# Acylphosphatase and a Two-Helix Minibinder: Questions at the Interface

The target is an acylphosphatase from the Parcubacteria group.

Target sequence: MAQGHLKIARHIILVTGRVKRVGFRHHVLKLARQYRLGGFAANCPEGVHIEIEGSHDTLQMFTNSLRLNPPFFAKIADIKVTDTALLGEKEFIVLPDLVTALK

Starting binder, the first reference: MSKLERDRNEFVRNTREGVEDQREKVRKENPGLSDEEVRKIVREQYKDTRVEHKEELAGDPALEGFGFEEGQSDEELRKKLEKFLKSLE

Co-folded model of the target and the binder:
């Protein structure tokens, strides 16, 4: 077994740019389910707030896919990734708009 | 200006910009196409993607009238989007 793949982590991802009302959350939902990640996506004032939970390598593959293959009419200005505490989420869902970005 | 008006204006502006970005891509990949052929291709691409993700936009008050409302058929959405895109050209 590869040693680096045992760790479960949770990332907060803030995506800014032309990313609201362009199908971004739909894209994220499909991608997260493809990788079997837990977490959620929601609009926030700054853009789209994403949390993903799963193996470290899978989280990296998810974020790389966002950078390389964004949704059709999206134009990403920035992607900020931070670590956060596990919540044990096994499913990925889209949530209502956030008033402010969560930490 | 109300939040609703700002959101609607942003949607219109982002559509205009995104459609023009896609036209430029299509022209670059297909240098022999006329302007009208490029516009036609991009209108179809835009309608396809909006139908695909329509549930993300359902119930958004800024988008009232665009066809994303619950109960609107995909055909009705495509018709409304066609008129919208042509109004921007």
């Amino acid at each position: 077994m590869a040693q680096g793949h045992l760790k479960i982590a949770r990332h907060i991802i803030l995506v800014t740019g032309r990313v609201k009302r362009v199908g971004f959350r739909h894209h994220v939902l499909k991608l997260a389910r493809q990788y079997r990640l837990g977490g959620f996506a929601a609009n926030c004032p700054e853009g789209v707030h994403i949390e993903i939970e799963g193996s470290h390598d899978t989280l990296q593959m998810f974020t790389n896919s966002l950078r390389l293959n964004p949704p059709f009419f999206a134009k990403i200005a920035d992607i900020k990734v931070t670590d956060t505490a596990l919540l044990g989420e096994k499913e990925f869902i889209v949530l209502p708009d956030l008033v402010t970005a969560l930490k | 200006m109300s939040k609703l008006e700002r959101d609607r204006n942003e949607f219109v502006r982002n559509t205009r910009e995104g459609v023009e970005d896609q036209r430029e891509k299509v022209r670059k990949e297909n240098p022999g196409l006329s302007d009208e052929e490029v516009r036609k291709i991009v209108r179809e691409q835009y309608k396809d993607t909006r139908v695909e993700h329509k549930e993300e936009l359902a119930g958004d008050p800024a988008l009232e009238g665009f066809g994303f409302e619950e109960g609107q058929s995909d055909e009705e959405l495509r018709k409304k989007l066609e008129k919208f895109l042509k109004s921007l050209e």

Every structure and every binding outcome below is computed; none has been measured in a laboratory.

## The end of helix 2 and the loop after it

What happens when E56K/A62L puts a lysine near the end of the binder's helix 2 and a leucine in the loop beyond it? The pair is predicted to bind far worse, so the reference stays as it is. In the reference, Glu56 forms a salt bridge with the target's Arg25, and its side chain hydrogen-bonds to the backbone of the target's Gly23, Arg25 and His26. Ala62 only grazes the target's Arg21. With both replacements, the model no longer places the binder convincingly. Lysine's positive charge probably suits Arg25 badly, but this round cannot separate the two changes.

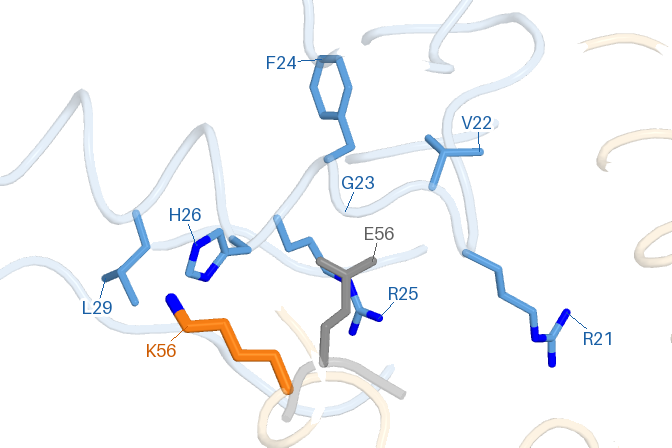
E56K on the binder, laid onto the earlier design's pose, with the old side chain in gray, the new one in orange and target residues including Gly23, Arg25 and His26 in blue. Each close-up shows one of several predicted models, with close polar atoms joined by dashes; some don't hold up in repeat predictions, and the text doesn't count them.

What if L57E/D60L puts an acid at the end of helix 2 and a leucine in the loop? This pair, too, is expected to be a far weaker binder and is not kept. Leu57 packs against the target's Arg21, and Asp60 forms a salt bridge with that same arginine. After the change, no reliable placement remains from which to read contacts. Losing the charge at position 60 may contribute, though neither replacement is tested alone here.

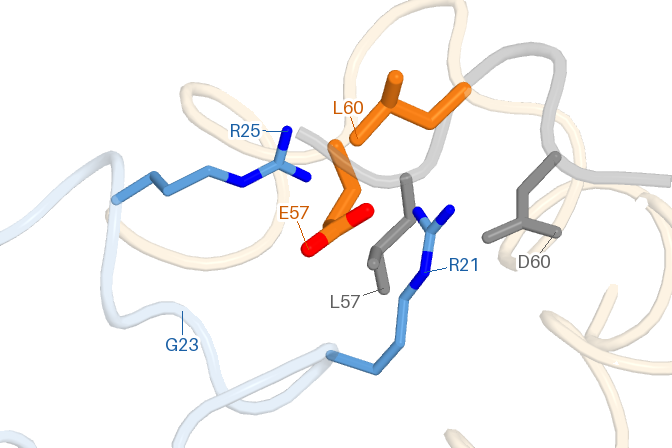
L57E and D60L on the binder, with the target's Arg21, Gly23 and Arg25.

Does E56K behave differently without a partner? No: computed binding again goes down sharply, and the reference keeps Glu56. This single replacement is enough to lose the confident placement, along with the contacts to the target's Gly23, Arg25 and His26. The likely reason is charge, since a lysine cannot form a salt bridge with an arginine.

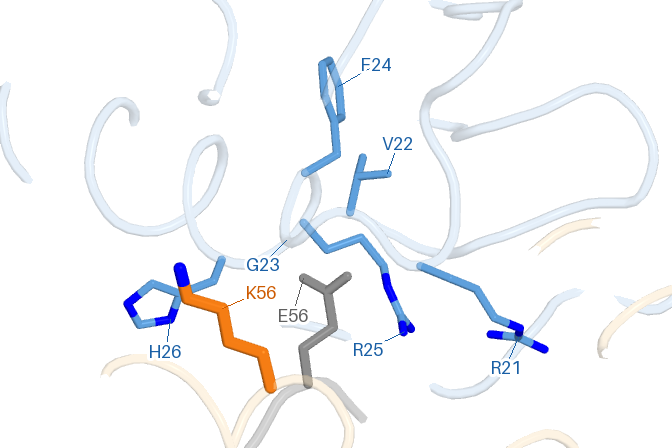
E56K on the binder, with target residues including Gly23, Arg25 and His26.

## Two acids, one on helix 1 and one in the loop

How much depends on the charge of Asp21, on helix 1, if D21Q removes it? Predicted binding is essentially unchanged, and the reference keeps its aspartate. Asp21 forms a salt bridge with the target's Arg18, while Gln21 makes only light contact with the target's Arg18 and Lys75. The charge at this spot seems to add little to the prediction.

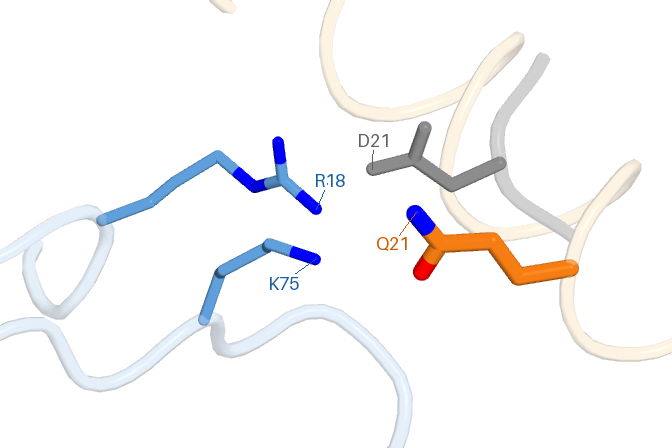
D21Q on the binder, with the target's Arg18 and Lys75.

And if D60E lengthens the loop acid but keeps its charge? Predicted binding holds level, so the replacement is not carried forward. Glu60 keeps the salt bridge that Asp60 makes with the target's Arg21, which may be why so little changes. Elsewhere, the binder's Thr49 stops packing on the target's Phe72.

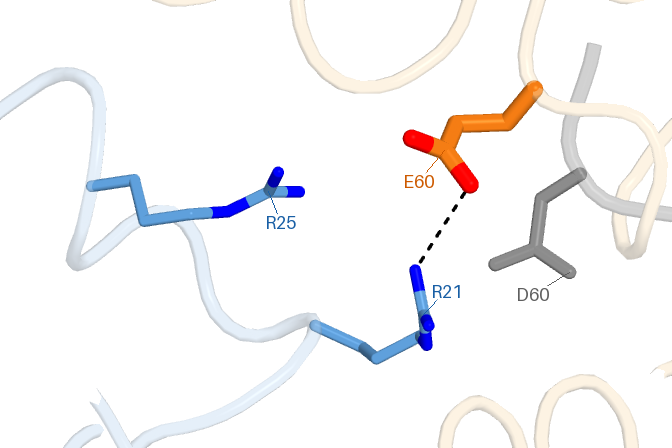
D60E on the binder, with the target's Arg21 and Arg25.

## Along helix 1

What does V19A do by trimming a helix 1 side chain? Predicted binding is improved, and Ala19 joins the reference. Val19 has only slight contact with the target's Phe73, whereas Ala19 packs against it. Other contacts are lost: Gln22 leaves the target's Phe72, and Thr49 leaves both Phe72 and Phe73. A smaller side chain may allow a better fit, but the contact changes are mixed and do not settle the matter.

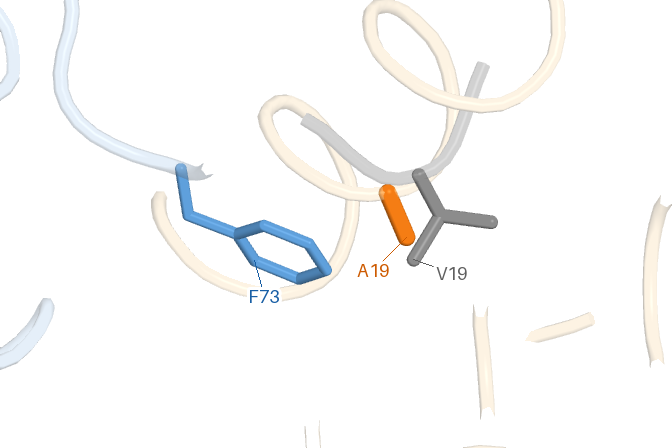
V19A on the binder, with the target's Phe73.

Near the start of the same helix, what if D7N swaps an acid for its neutral counterpart? It is expected to be a weaker binder, and Asp7 stays. Asp7 packs on the target's Arg21 and forms a salt bridge with it, despite sitting near the like-charged Asp97 of the target. Asn7 still packs on Arg21 and hydrogen-bonds to it, but the salt bridge is gone. Losing that charge pairing probably costs more than easing the repulsion from Asp97 gains.

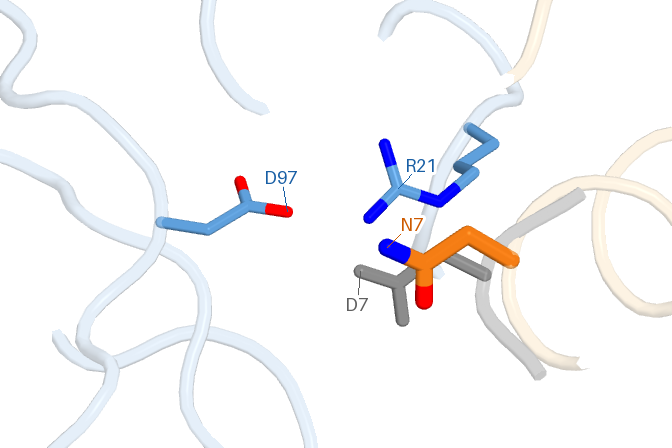
D7N on the binder, with the target's Arg21 and Asp97.

## The middle of helix 2

Can T49Y make use of a large aromatic side chain on helix 2? Computed binding stays about where it was, so Thr49 remains. Thr49 has slight contact with the target's Phe72, while Tyr49 packs on both Pro71 and Phe72. Yet the binder's Arg50 loses its hydrogen bond to the backbone of the target's Arg21, and Glu52 loses its salt bridge with the target's Lys30. The added aromatic packing may simply be offset by such losses.

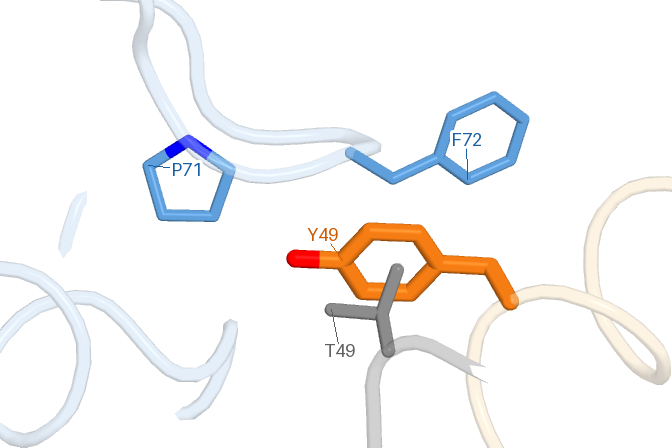
T49Y on the binder, with the target's Pro71 and Phe72.

What about an aromatic one position later, with R50Y? This replacement is predicted to destabilize the complex, and the reference keeps Arg50. The arginine's hydrogen bond to the backbone of the target's Arg21 gives way to Tyr50 packing on the target's Val22. Ala19, Gln22 and Val42 of the binder also stop packing on the target's Phe73. The lost hydrogen bond is a doubtful explanation by itself, because it also vanishes with T49Y, where predicted binding holds.

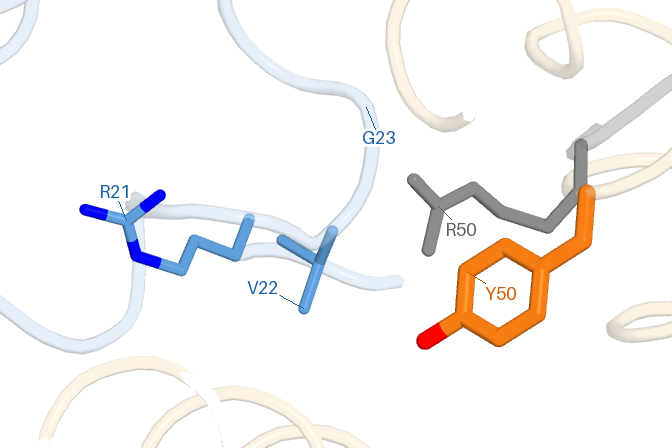
R50Y on the binder, with the target's Arg21, Val22 and Gly23.

## Arg23 on helix 1

Is R23I, which replaces a charged helix 1 residue with a greasy one, a matter of indifference to the complex? Far from it: computed binding goes down greatly, and Arg23 stays. Neither Arg23 nor Ile23 has a steady contact with the target. Arg50 loses its hydrogen bond to the backbone of the target's Arg21, but Asn14, Gln22 and Thr49 gain packing. The contacts do not account for so large a drop.

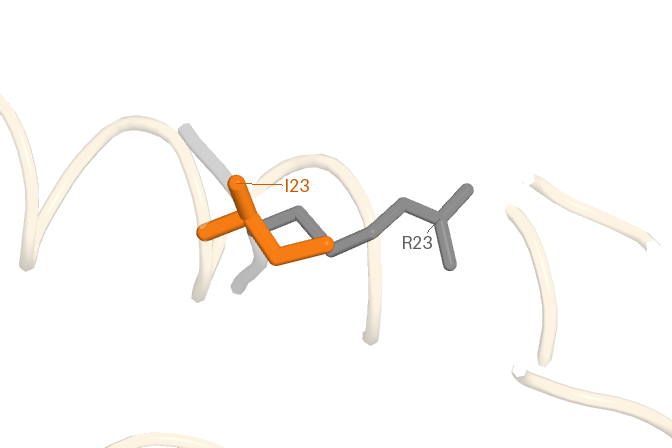
R23I on the binder, with no target residue close enough to be drawn.

## Glu56 and its neighbours

If position 56 needs an acid, will the shorter one in E56D do? It is predicted to bind worse, and Glu56 is retained. Glu56 now packs on the target's Gly23 and His26, hydrogen-bonds to the backbone of Gly23 and forms a salt bridge with Arg25. Asp56 packs on Arg25 and His26; its side chain hydrogen-bonds to the backbone of His26, and its own backbone to Arg25. The salt bridge and the Gly23 contacts disappear, perhaps because aspartate is shorter.

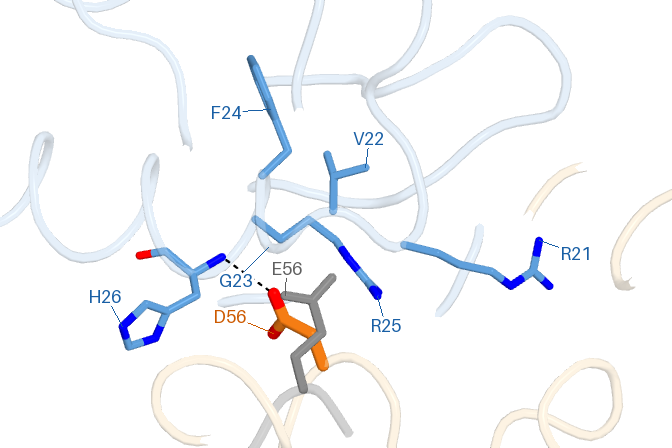
E56D on the binder, with target residues including Gly23, Arg25 and His26.

What follows when Q22H/E56L changes both helices at once? The pair is expected to be a much weaker binder, and neither replacement is kept. His22 packs on the target's Phe72 and Phe73, where Gln22 packs on Phe73 alone. Leu56 keeps only packing on the target's His26. An uncharged leucine cannot pair with Arg25, a plausible cause of the drop, though the round does not isolate it.

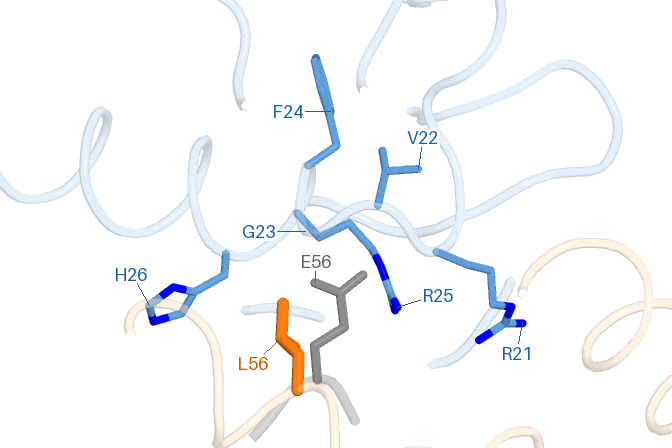
E56L on the binder, with target residues including Gly23, Arg25 and His26.

Does H53N, a smaller polar side chain on helix 2, change the picture? Yes, it is predicted to stabilize the complex, and Asn53 joins Ala19 in the reference. His53 packs on the target's His26; Asn53 packs on both Gly23 and His26. Gln22 and Thr49 gain packing on the target's Phe72, while Glu52 loses its salt bridge with Lys30. The smaller side chain may fit better beside Gly23.

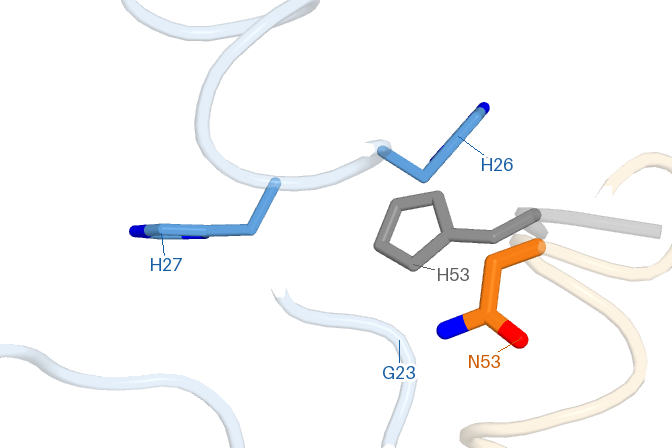
H53N on the binder, with the target's Gly23, His26 and His27.

## Helix 2 beside Pro71 and Phe72

On this newer reference, what does D7N/T49Y do? Predicted binding is reduced, and both original residues stay. Asn7 packs on the target's Arg21 without Asp7's salt bridge. Tyr49 packs on Gly23, Pro71 and Phe72 and hydrogen-bonds to the backbone of Gly23, where Thr49 packs only on Phe72. The missing charge at position 7 is the likelier cost, since D7N alone also lowers predicted binding and T49Y alone does not, though both were tested on an earlier reference.

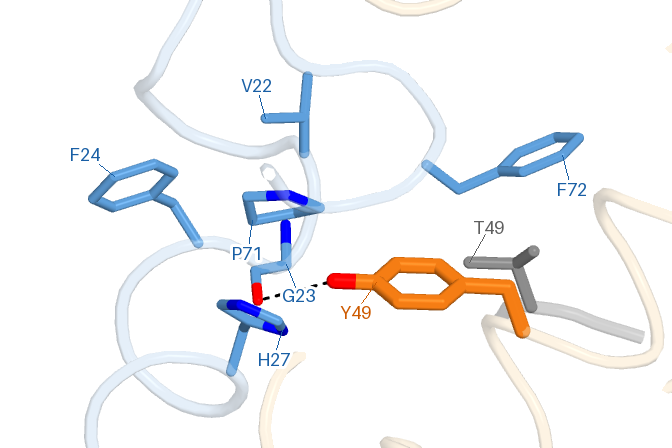
T49Y on the binder, with target residues including Gly23, Pro71 and Phe72.

How does T49V fare, being close to threonine in size but lacking its hydroxyl? Computed binding falls steeply, and Thr49 remains. Both side chains pack on the target's Phe72, so the local contacts offer little explanation. Glu56 does lose its hydrogen bond to the backbone of the target's Arg25, while Glu52 regains its salt bridge with Lys30. Losing polarity at position 49 may matter, but that is tentative.

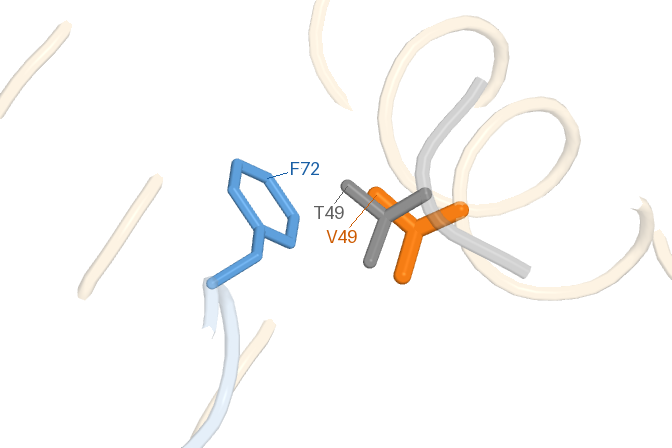
T49V on the binder, with the target's Phe72.

And T49E/A58I, which adds an acid and, further along helix 2, a larger greasy residue? The pair is predicted to bind better, and both replacements enter the reference. Glu49 packs on the target's Pro71 and Phe72, and its side chain hydrogen-bonds to the backbone of Phe72. Neither Ala58 nor Ile58 has a steady target contact. The new polar contact at position 49 may help, but the two replacements are not separated.

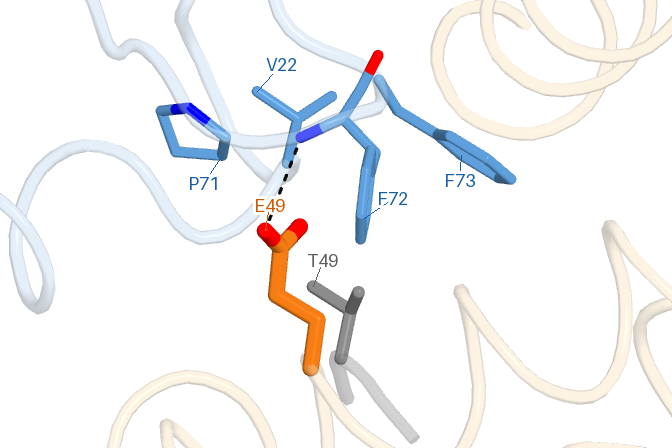
T49E on the binder, with the target's Val22, Pro71, Phe72 and Phe73.

## The design that results

The overall best design carries V19A/H53N/T49E/A58I, and its predicted binding is far better than that of the starting binder.

Final binder: MSKLERDRNEFVRNTREGAEDQREKVRKENPGLSDEEVRKIVREQYKDERVENKEELIGDPALEGFGFEEGQSDEELRKKLEKFLKSLE

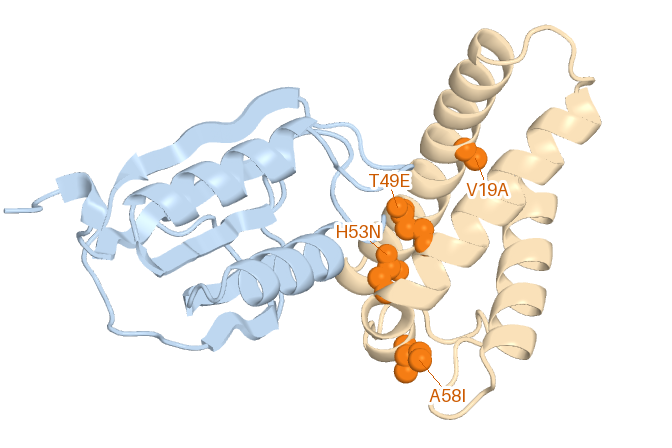
The whole final complex, with the target in pale blue, the binder in pale orange and the side chains that differ from the start as orange spheres.

## What this target wants from a binder

The predictions favor acids facing the target's arginines. Position 56 is the most demanding: glutamate is preferred, aspartate is worse, and lysine is far worse; leucine also fares badly, though only alongside Q22H. Position 7 favors aspartate over asparagine. Position 60 accepts either acid, and losing its charge is tested only together with L57E. Not every acid matters equally, since Asp21 can become glutamine with little predicted change.

Beside the target's Phe72 and Phe73, the predictions favor a small alanine at position 19 and a side chain with some polar character at 49. Valine at 49 is best avoided, tyrosine brings no gain, and glutamate looks promising, with its share of credit uncertain because A58I came with it. Near Gly23 and His26, asparagine at 53 is preferred to histidine.

Arg50 and Arg23 are best left alone against the replacements tried, tyrosine and isoleucine respectively. Arg23 adds a caution: a residue without steady target contact can still matter greatly to the prediction.